Designing a nanobody against an HTH hxlR-type domain-containing protein

The target is an HTH hxlR-type domain-containing protein from Actinomycetes: MTRSTAANAQVIDSSGCEAAGGIMSFVSQRWTSAIMLAGARGARHFSEYRRMVGGISPRMLSVRLTELEQHGLVHREVVPSMPVQVRYQLTERGLSLLSAVDAITRWTHEPS

The starting binder is this nanobody, numbered sequentially along its chain: QVQLQESGGGLVQPGGSLRLSCAASGDGFTFYRVGWYRQAPGHQRELVAVKYGDIYTFYTESVKGRFTISRDNARKMVYLQMNSLKPEDTAVYYCNADVRLLGYPRIRFEDYWGQGTQVTVSS

Computed backbone of the complex, before any changes:
Amino acid sequence: MTRSTAANAQVIDSSGCEAAGGIMSFVSQRWTSAIMLAGARGARHFSEYRRMVGGISPRMLSVRLTELEQHGLVHREVVPSMPVQVRYQLTERGLSLLSAVDAITRWTHEPS
Amino acid sequence: QVQLQESGGGLVQPGGSLRLSCAASGDGFTFYRVGWYRQAPGHQRELVAVKYGDIYTFYTESVKGRFTISRDNARKMVYLQMNSLKPEDTAVYYCNADVRLLGYPRIRFEDYWGQGTQVTVSS
């Protein structure tokens, strides 16, 4: 790490809070975090995500994977194999975000 | 091409420990995701642990606190330290690696599996 994102606070600017609110709102949408967890736990192809994320429709899964890709959290790859495959893998940014979500989840479940 | 070879399996008493190793041979790749899966007779292969560099590590609930996945990038090795082994840990353990291939104009990944190593926990 050569730079901390928290190093140089002078005036607290609401734009940083609004950006964080946007991604937190997206991750809180139904299915989004479950899809990210499935990816982290080995899902690669569409059918694997469907199996691991119980109750999601193919249409909704397609929508969420597209949104995850647009946010840079998932990378979509066409693999030139036999047969040709499409893979969805978490990016490093997606994995880092998932790690933060896991921390929040642990915090909510810890006894006080 | 990349080949994965597991070692370190065997027979052990309940409460014992084993360390599984997985050696990756070949060149032209870097690790993206490394993992251990296991399959007991009559069951589907299940995820035990997965590690993405130093960013994310996951363990299935039944092994948390007992198993530790680690890697040595310089030696292209993946490990699974298994402590406090129970009879229900008996399975064939498979090393899995999803690698980023070098020398391609765009990002390309390939998935590889080892042949498996038997772990048997019985008194």

All structures and binding effects here are computed, and would need experiments to confirm them.

1. What follows from swapping the binder's phenylalanine 58 to histidine, in CDR2, where its ring rests against target Arg41? The swap is predicted to be severely damaging, so the starting sequence remains the incumbent. No reliable pose emerges. A smaller, more polar ring may be a poorer partner for arginine's flat, charged end.

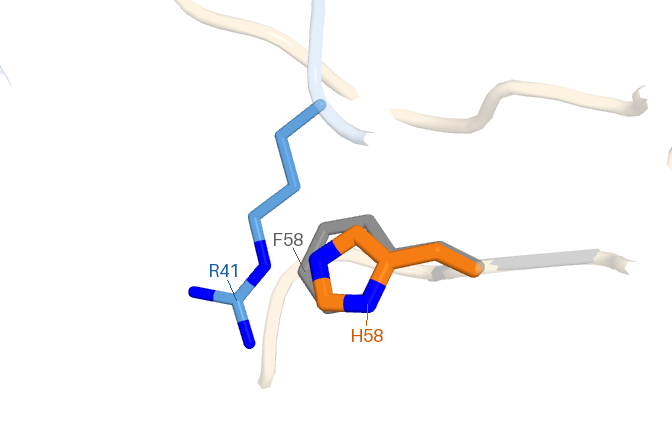
Phenylalanine 58 to histidine is overlaid on the earlier pose by target Arg41, with the old side chain gray, the new one orange and target residues blue. The close-ups each come from a single predicted structure, whose polar contacts are dashed; the discussion ignores those that don't recur across predictions.

2. How does the binder fare with phenylalanine 58 to glutamine and, in CDR3, aspartate 98 to glutamine? The ring lies against target Arg41, and the aspartate forms a salt bridge with target Arg87. This design ranks far lower and cannot be placed with confidence. Both arginines presumably lose a suitable partner, though neither swap can be blamed individually.

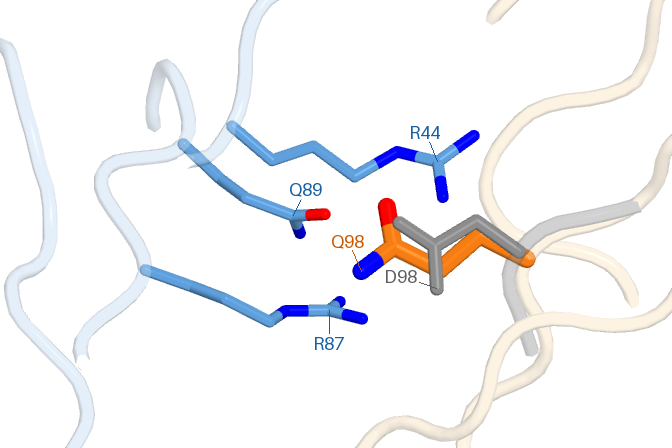
Aspartate 98 to glutamine is overlaid on the earlier pose near target Arg44, Arg87 and Gln89.

3. What about isoleucine 55 to tyrosine with aspartate 98 to threonine? In CDR2, Ile55 sits against target Glu92 and Leu95 and its backbone hydrogen-bonds to target Ser99, while Asp98 pairs with target Arg87. The design comes out far behind in the prediction. Its pose is uncertain, leaving crowding by tyrosine and loss of the acid as possible causes.

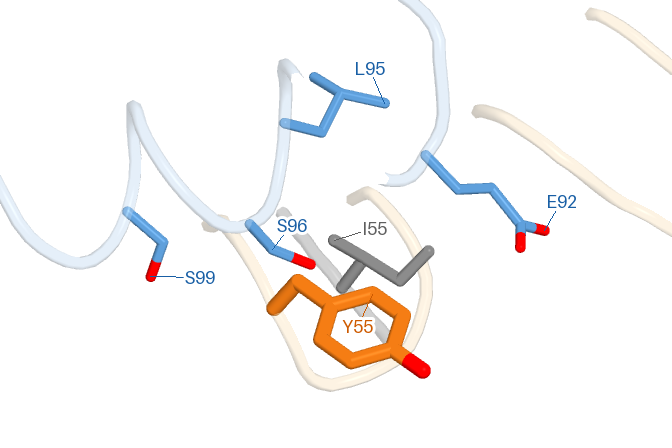
Isoleucine 55 to tyrosine is shown with target Glu92, Leu95, Ser96 and Ser99.

4. Tyr56 in CDR2 covers target Ala40, Leu95 and Leu98 and hydrogen-bonds to target Asp102, so what does tyrosine 56 to lysine do? The change is predicted to be highly damaging, and no dependable pose results. Lysine could in principle pair with the aspartate, but probably cannot replace a broad ring on this nonpolar patch.

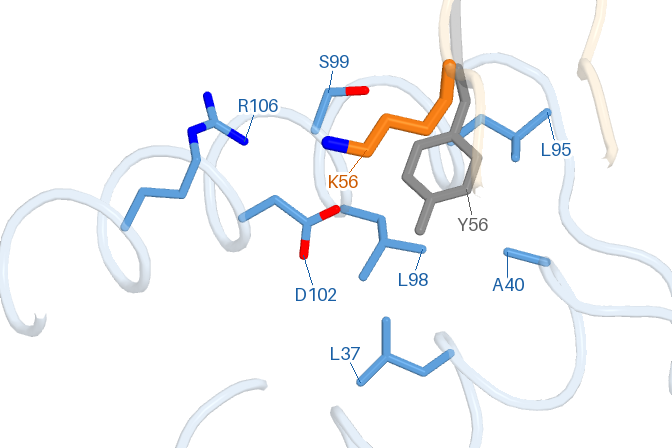
Tyrosine 56 to lysine is overlaid on the earlier pose among target Ala40, Leu95, Leu98 and Asp102.

5. In CDR3, what comes of arginine 106 to glutamate with isoleucine 107 to proline? The arginine has no lasting target contact, and the isoleucine only grazes target His75 and Glu77. The pair is predicted to be advantageous and becomes the incumbent. The binder's Pro107 now nestles against His75, while its Glu106 stays clear of the target. Proline may steady the loop, but the altered charge could also contribute.

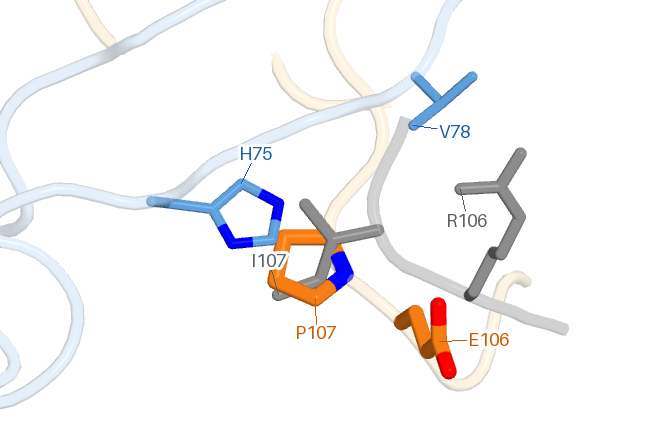
Isoleucine 107 to proline and arginine 106 to glutamate are shown with target His75 and Val78.

6. Where does phenylalanine 31 to isoleucine with isoleucine 55 to arginine lead? Phe31 in CDR1 makes no consistent contact, while Ile55 lies along target Glu92, Leu95 and Ser96 and bonds to Ser99. The design ranks lower. Arg55 trades those contacts for a hydrogen bond to Ser96, and the binder's Tyr52 loses its bonds to the backbone of target Gly39 and Ala40. A new salt bridge from binder Arg100 to target Glu92 apparently cannot compensate.

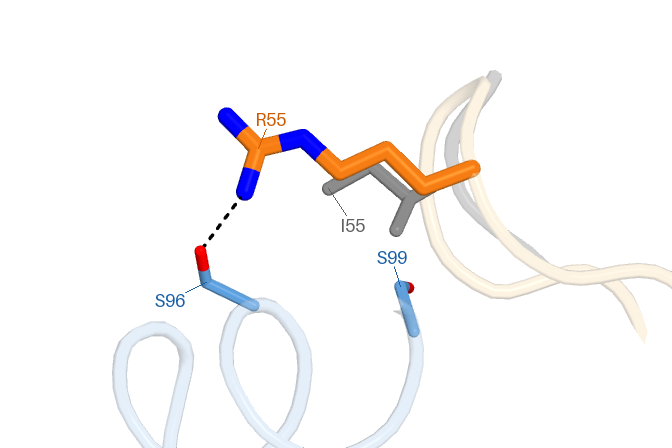
Isoleucine 55 to arginine is shown by target Ser96 and Ser99, with the old binder laid onto the new pose.

7. Asn96, at the base of CDR3, only brushes target Arg44, so how does asparagine 96 to leucine turn out? It comes out far behind in the prediction, with no trustworthy pose. So faint a contact does not explain the drop; perhaps the asparagine helps shape the loop.

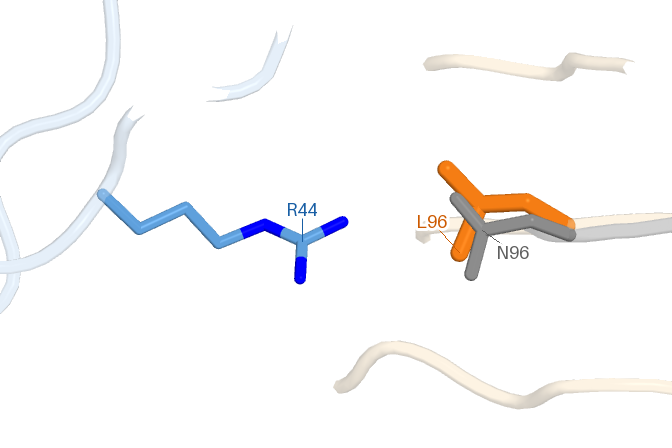
Asparagine 96 to leucine is overlaid on the earlier pose beside target Arg44.

8. What is the effect of phenylalanine 109 to leucine, at a CDR3 residue whose backbone hydrogen-bonds to target Arg87? The swap is predicted to be strongly damaging. Leucine settles against target Gln89 without that bond, while the binder's Tyr32 loses its packing with Gln89 and its Pro107 leaves target His75. The phenyl ring may help position the loop along the target's strands.

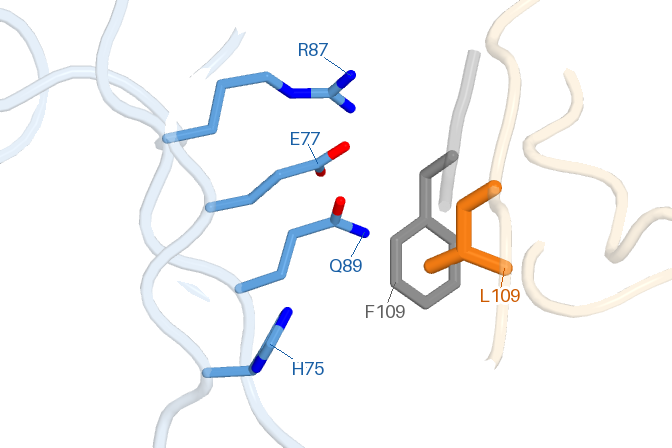
Phenylalanine 109 to leucine is shown with target His75, Glu77, Arg87 and Gln89.

9. What happens with phenylalanine 58 to tryptophan, replacing the ring beside target Arg41? This design ranks higher and takes over as the incumbent. Trp58 keeps the same partner. Its broader, electron-rich ring probably suits arginine better, which would also fit the losses seen with histidine and glutamine.

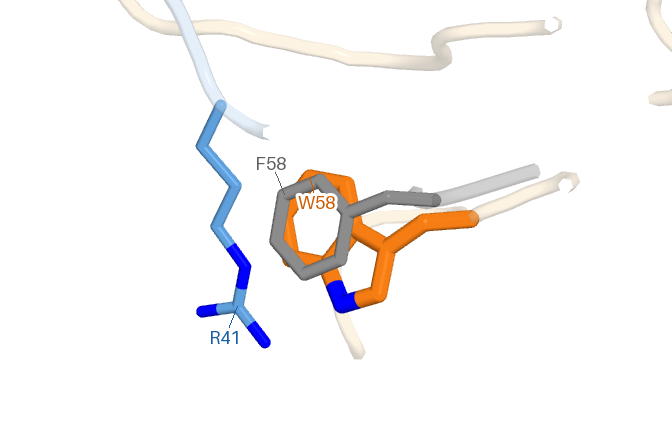
Phenylalanine 58 to tryptophan is shown beside target Arg41.

10. How does isoleucine 55 to glutamate fare, at the residue touching target Glu92, Leu95, Ser96 and Ser99? It ranks far lower. The backbone bond to Ser99 survives, but the side-chain packing disappears, and the binder's Tyr56 slips off Leu95. This site appears to prefer a compact nonpolar group, and Glu92 may also repel an acid.

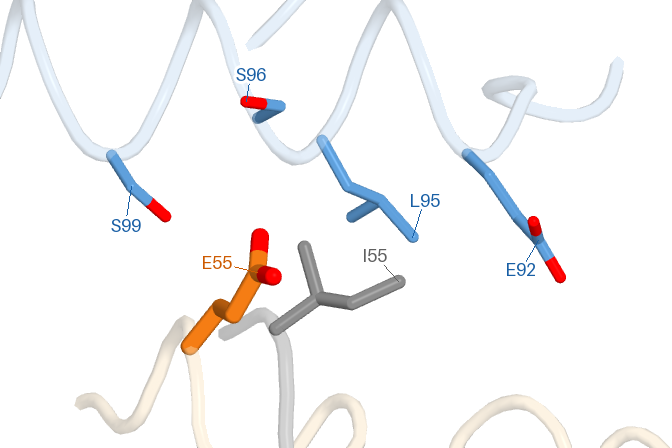
Isoleucine 55 to glutamate is shown with target Glu92, Leu95, Ser96 and Ser99.

11. And aspartate 111 to methionine, where the CDR3 aspartate leans on target Arg44? The design comes out behind in the prediction. Methionine finds no stable partner, and the binder's Asp98 loses a hydrogen bond to target Gln89. An acid probably suits this arginine-rich area better than a neutral, greasy chain.

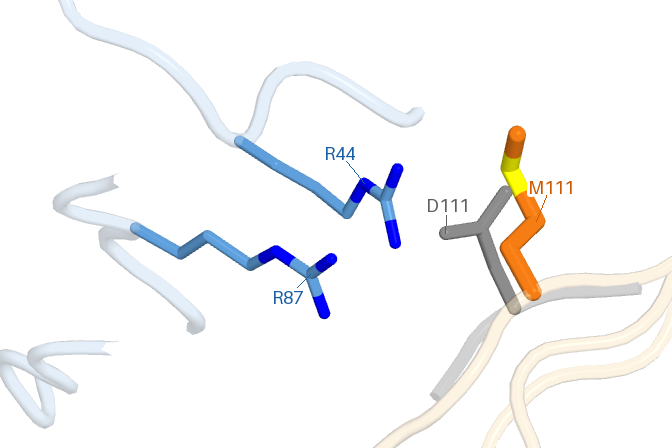
Aspartate 111 to methionine is shown near target Arg44 and Arg87.

12. What results from isoleucine 55 to tyrosine with tyrosine 56 to glutamate? Together the old residues cover target Ala40, Glu92, Leu95, Ser96, Leu98 and Ser99, and Tyr56 bonds to target Asp102. The combination is predicted to be very damaging and yields no credible pose. Disturbing the nonpolar patch and placing an acid near Asp102 could both contribute.

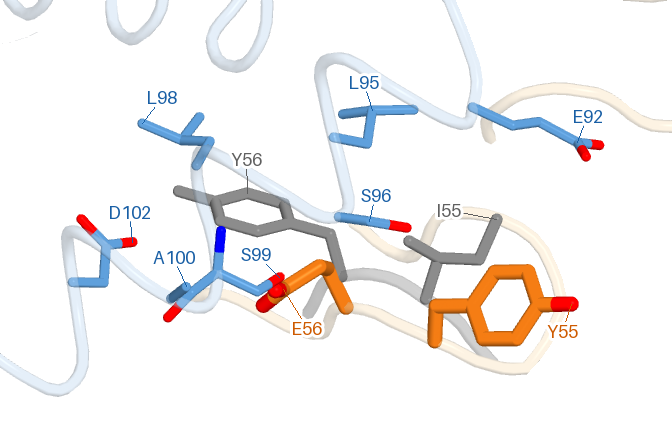
Tyrosine 56 to glutamate and isoleucine 55 to tyrosine are overlaid on the earlier pose near target Glu92, Leu95, Leu98 and Asp102.

13. What of aspartate 98 to serine with phenylalanine 109 to isoleucine? Asp98 forms salt bridges with target Arg44 and Arg87 and bonds to target Gln89. Phe109 rests on Gln89, its backbone bonding to target Glu77 and Arg87. The design ranks much lower. Both replacements only skim the target, and the binder's Pro107 lets go of target His75. Losing charge and ring together seems to loosen CDR3.

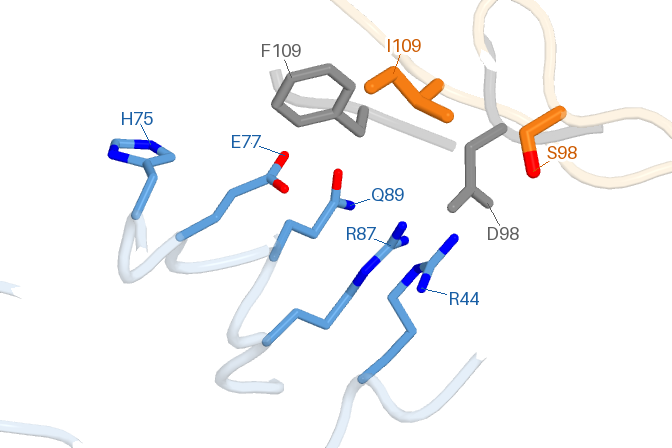
Phenylalanine 109 to isoleucine and aspartate 98 to serine are shown with target Arg44, Glu77, Arg87 and Gln89.

14. How does phenylalanine 31 to isoleucine fare alongside tyrosine 52 to alanine? Phe31 has no regular partner, while Tyr52 in CDR2 touches target Ala40 and Leu95 and bonds to the backbone of target Gly39 and Ala40. The pair comes out ahead in the prediction and becomes the incumbent. Ala52 keeps only Leu95, and Ile31 stays clear. Elsewhere, binder Asp111 gains a salt bridge to target Arg87, binder Phe109 exchanges its bond to Arg87 for packing, and binder Tyr32 meets target Glu92 more closely. Less bulk may let the loops resettle, though neither swap is tested alone.

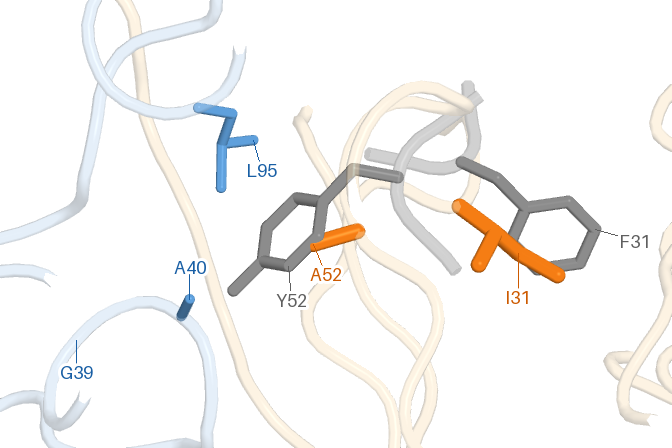
Tyrosine 52 to alanine and phenylalanine 31 to isoleucine are shown with target Gly39, Ala40 and Leu95.

15. What follows from isoleucine 55 to lysine with proline 107 to asparagine? Ile55 contacts target Glu92, Leu95, Ser96 and Ser99, while Pro107 both touches and hydrogen-bonds to target His75. The swaps are predicted to be damaging. Lys55 merely grazes Ser99, and Asn107 stays against His75 without the backbone bond. These losses apparently outweigh new contacts from binder Tyr56 to target Leu37 and Ser99.

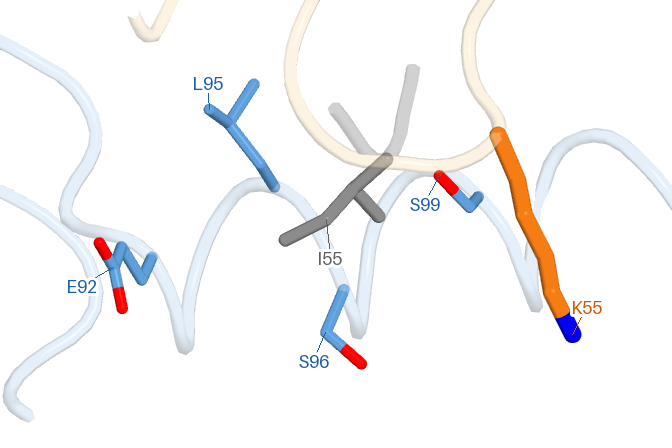
Isoleucine 55 to lysine is shown with target Glu92, Leu95, Ser96 and Ser99.

16. Where does tryptophan 58 to serine with phenylalanine 109 to proline land? Trp58 lies against target Arg41, and Phe109 rests on target Arg87 and Gln89 while bonding to target Glu77. The design comes out far behind in the prediction. Ser58 hardly reaches Arg41, Pro109 makes just a backbone bond to Arg87, and binder Ile55 loses target Leu95 and Ser99. Removing both rings probably unsettles the wider interface.

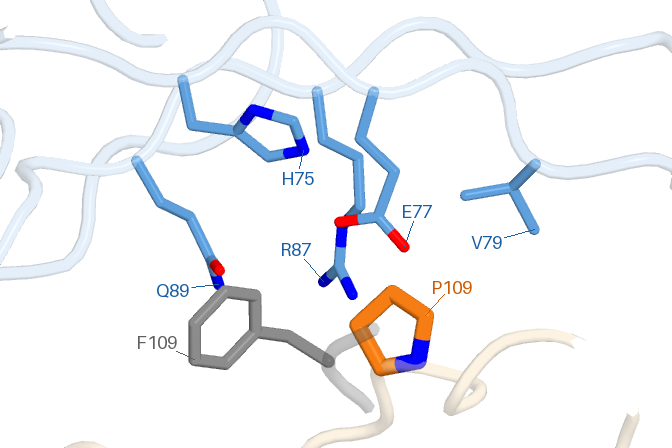
Phenylalanine 109 to proline is shown with target His75, Glu77, Arg87 and Gln89.

17. What does tyrosine 32 to aspartate do? This CDR1 ring lies across target Gln89, Glu92 and Leu95 and bonds to the backbone of target Leu90 and Glu92. The design ranks lower. Asp32 manages only a hydrogen bond to Gln89, and although some contacts appear elsewhere, binder Ile55 loses target Glu92 and Ser99. Aspartate is probably too short and polar to span this surface.

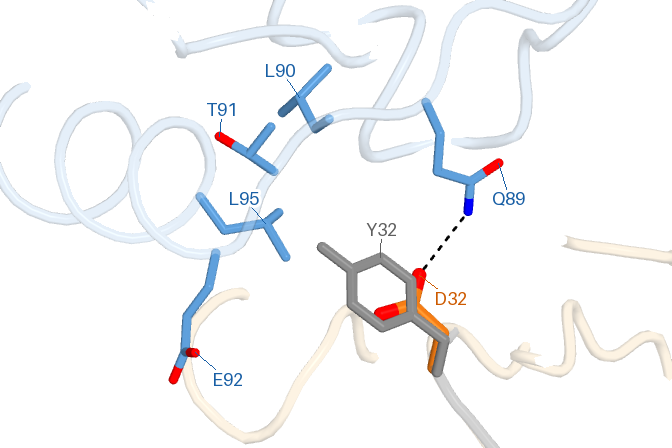
Tyrosine 32 to aspartate is shown with target Gln89, Leu90, Glu92 and Leu95.

18. What comes of isoleucine 55 to aspartate with phenylalanine 109 to tyrosine? Ile55 contacts target Glu92, Leu95, Ser96 and Ser99, and Phe109 engages target Glu77, Arg87 and Gln89. The pair is predicted to be damaging. Asp55 scarcely meets Ser99, while Tyr109 shifts to target His75 and Thr91. Lost packing at 55 may be enough to explain this, so the tyrosine's own effect is unclear.

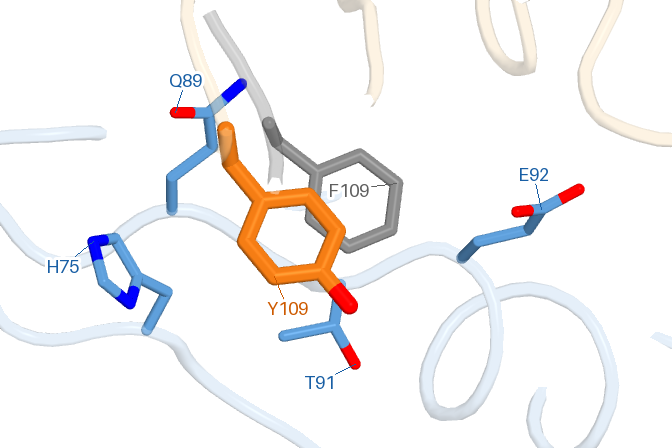
Phenylalanine 109 to tyrosine is shown near target His75, Gln89 and Thr91, with the old binder laid onto the new pose.

The best overall is design 14, which ranks far higher than the start and has a confidently predicted interface. It carries phenylalanine 31 to isoleucine, tyrosine 52 to alanine, phenylalanine 58 to tryptophan, arginine 106 to glutamate and isoleucine 107 to proline.

Its sequence is: QVQLQESGGGLVQPGGSLRLSCAASGDGFTIYRVGWYRQAPGHQRELVAVKAGDIYTWYTESVKGRFTISRDNARKMVYLQMNSLKPEDTAVYYCNADVRLLGYPEPRFEDYWGQGTQVTVSS

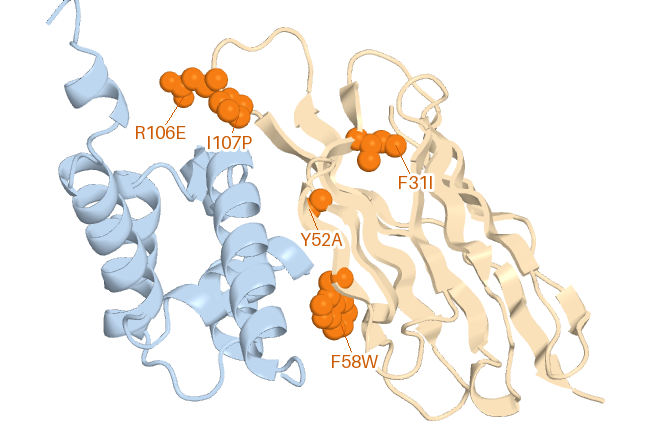
The final complex shows the target in pale blue and the binder in pale orange, with side chains that differ from the start as orange spheres.

On the binder's side, the predictions favor a large aromatic ring at 58 against target Arg41, and tyrosine at 32, isoleucine at 55 and tyrosine at 56 over the target's surface around Leu95. In CDR3 they favor acids at 98 and 111 facing target Arg44 and Arg87, asparagine at 96, and phenylalanine at 109 along the target's strands. Alanine at 52 and proline at 107 also fit, though each arrives with a second swap. The predictions argue against charged residues at 32, 55 or 56, a bulky ring at 55, small or polar groups at 58, aliphatic replacements at 109, and removing the acids that face the target's arginines.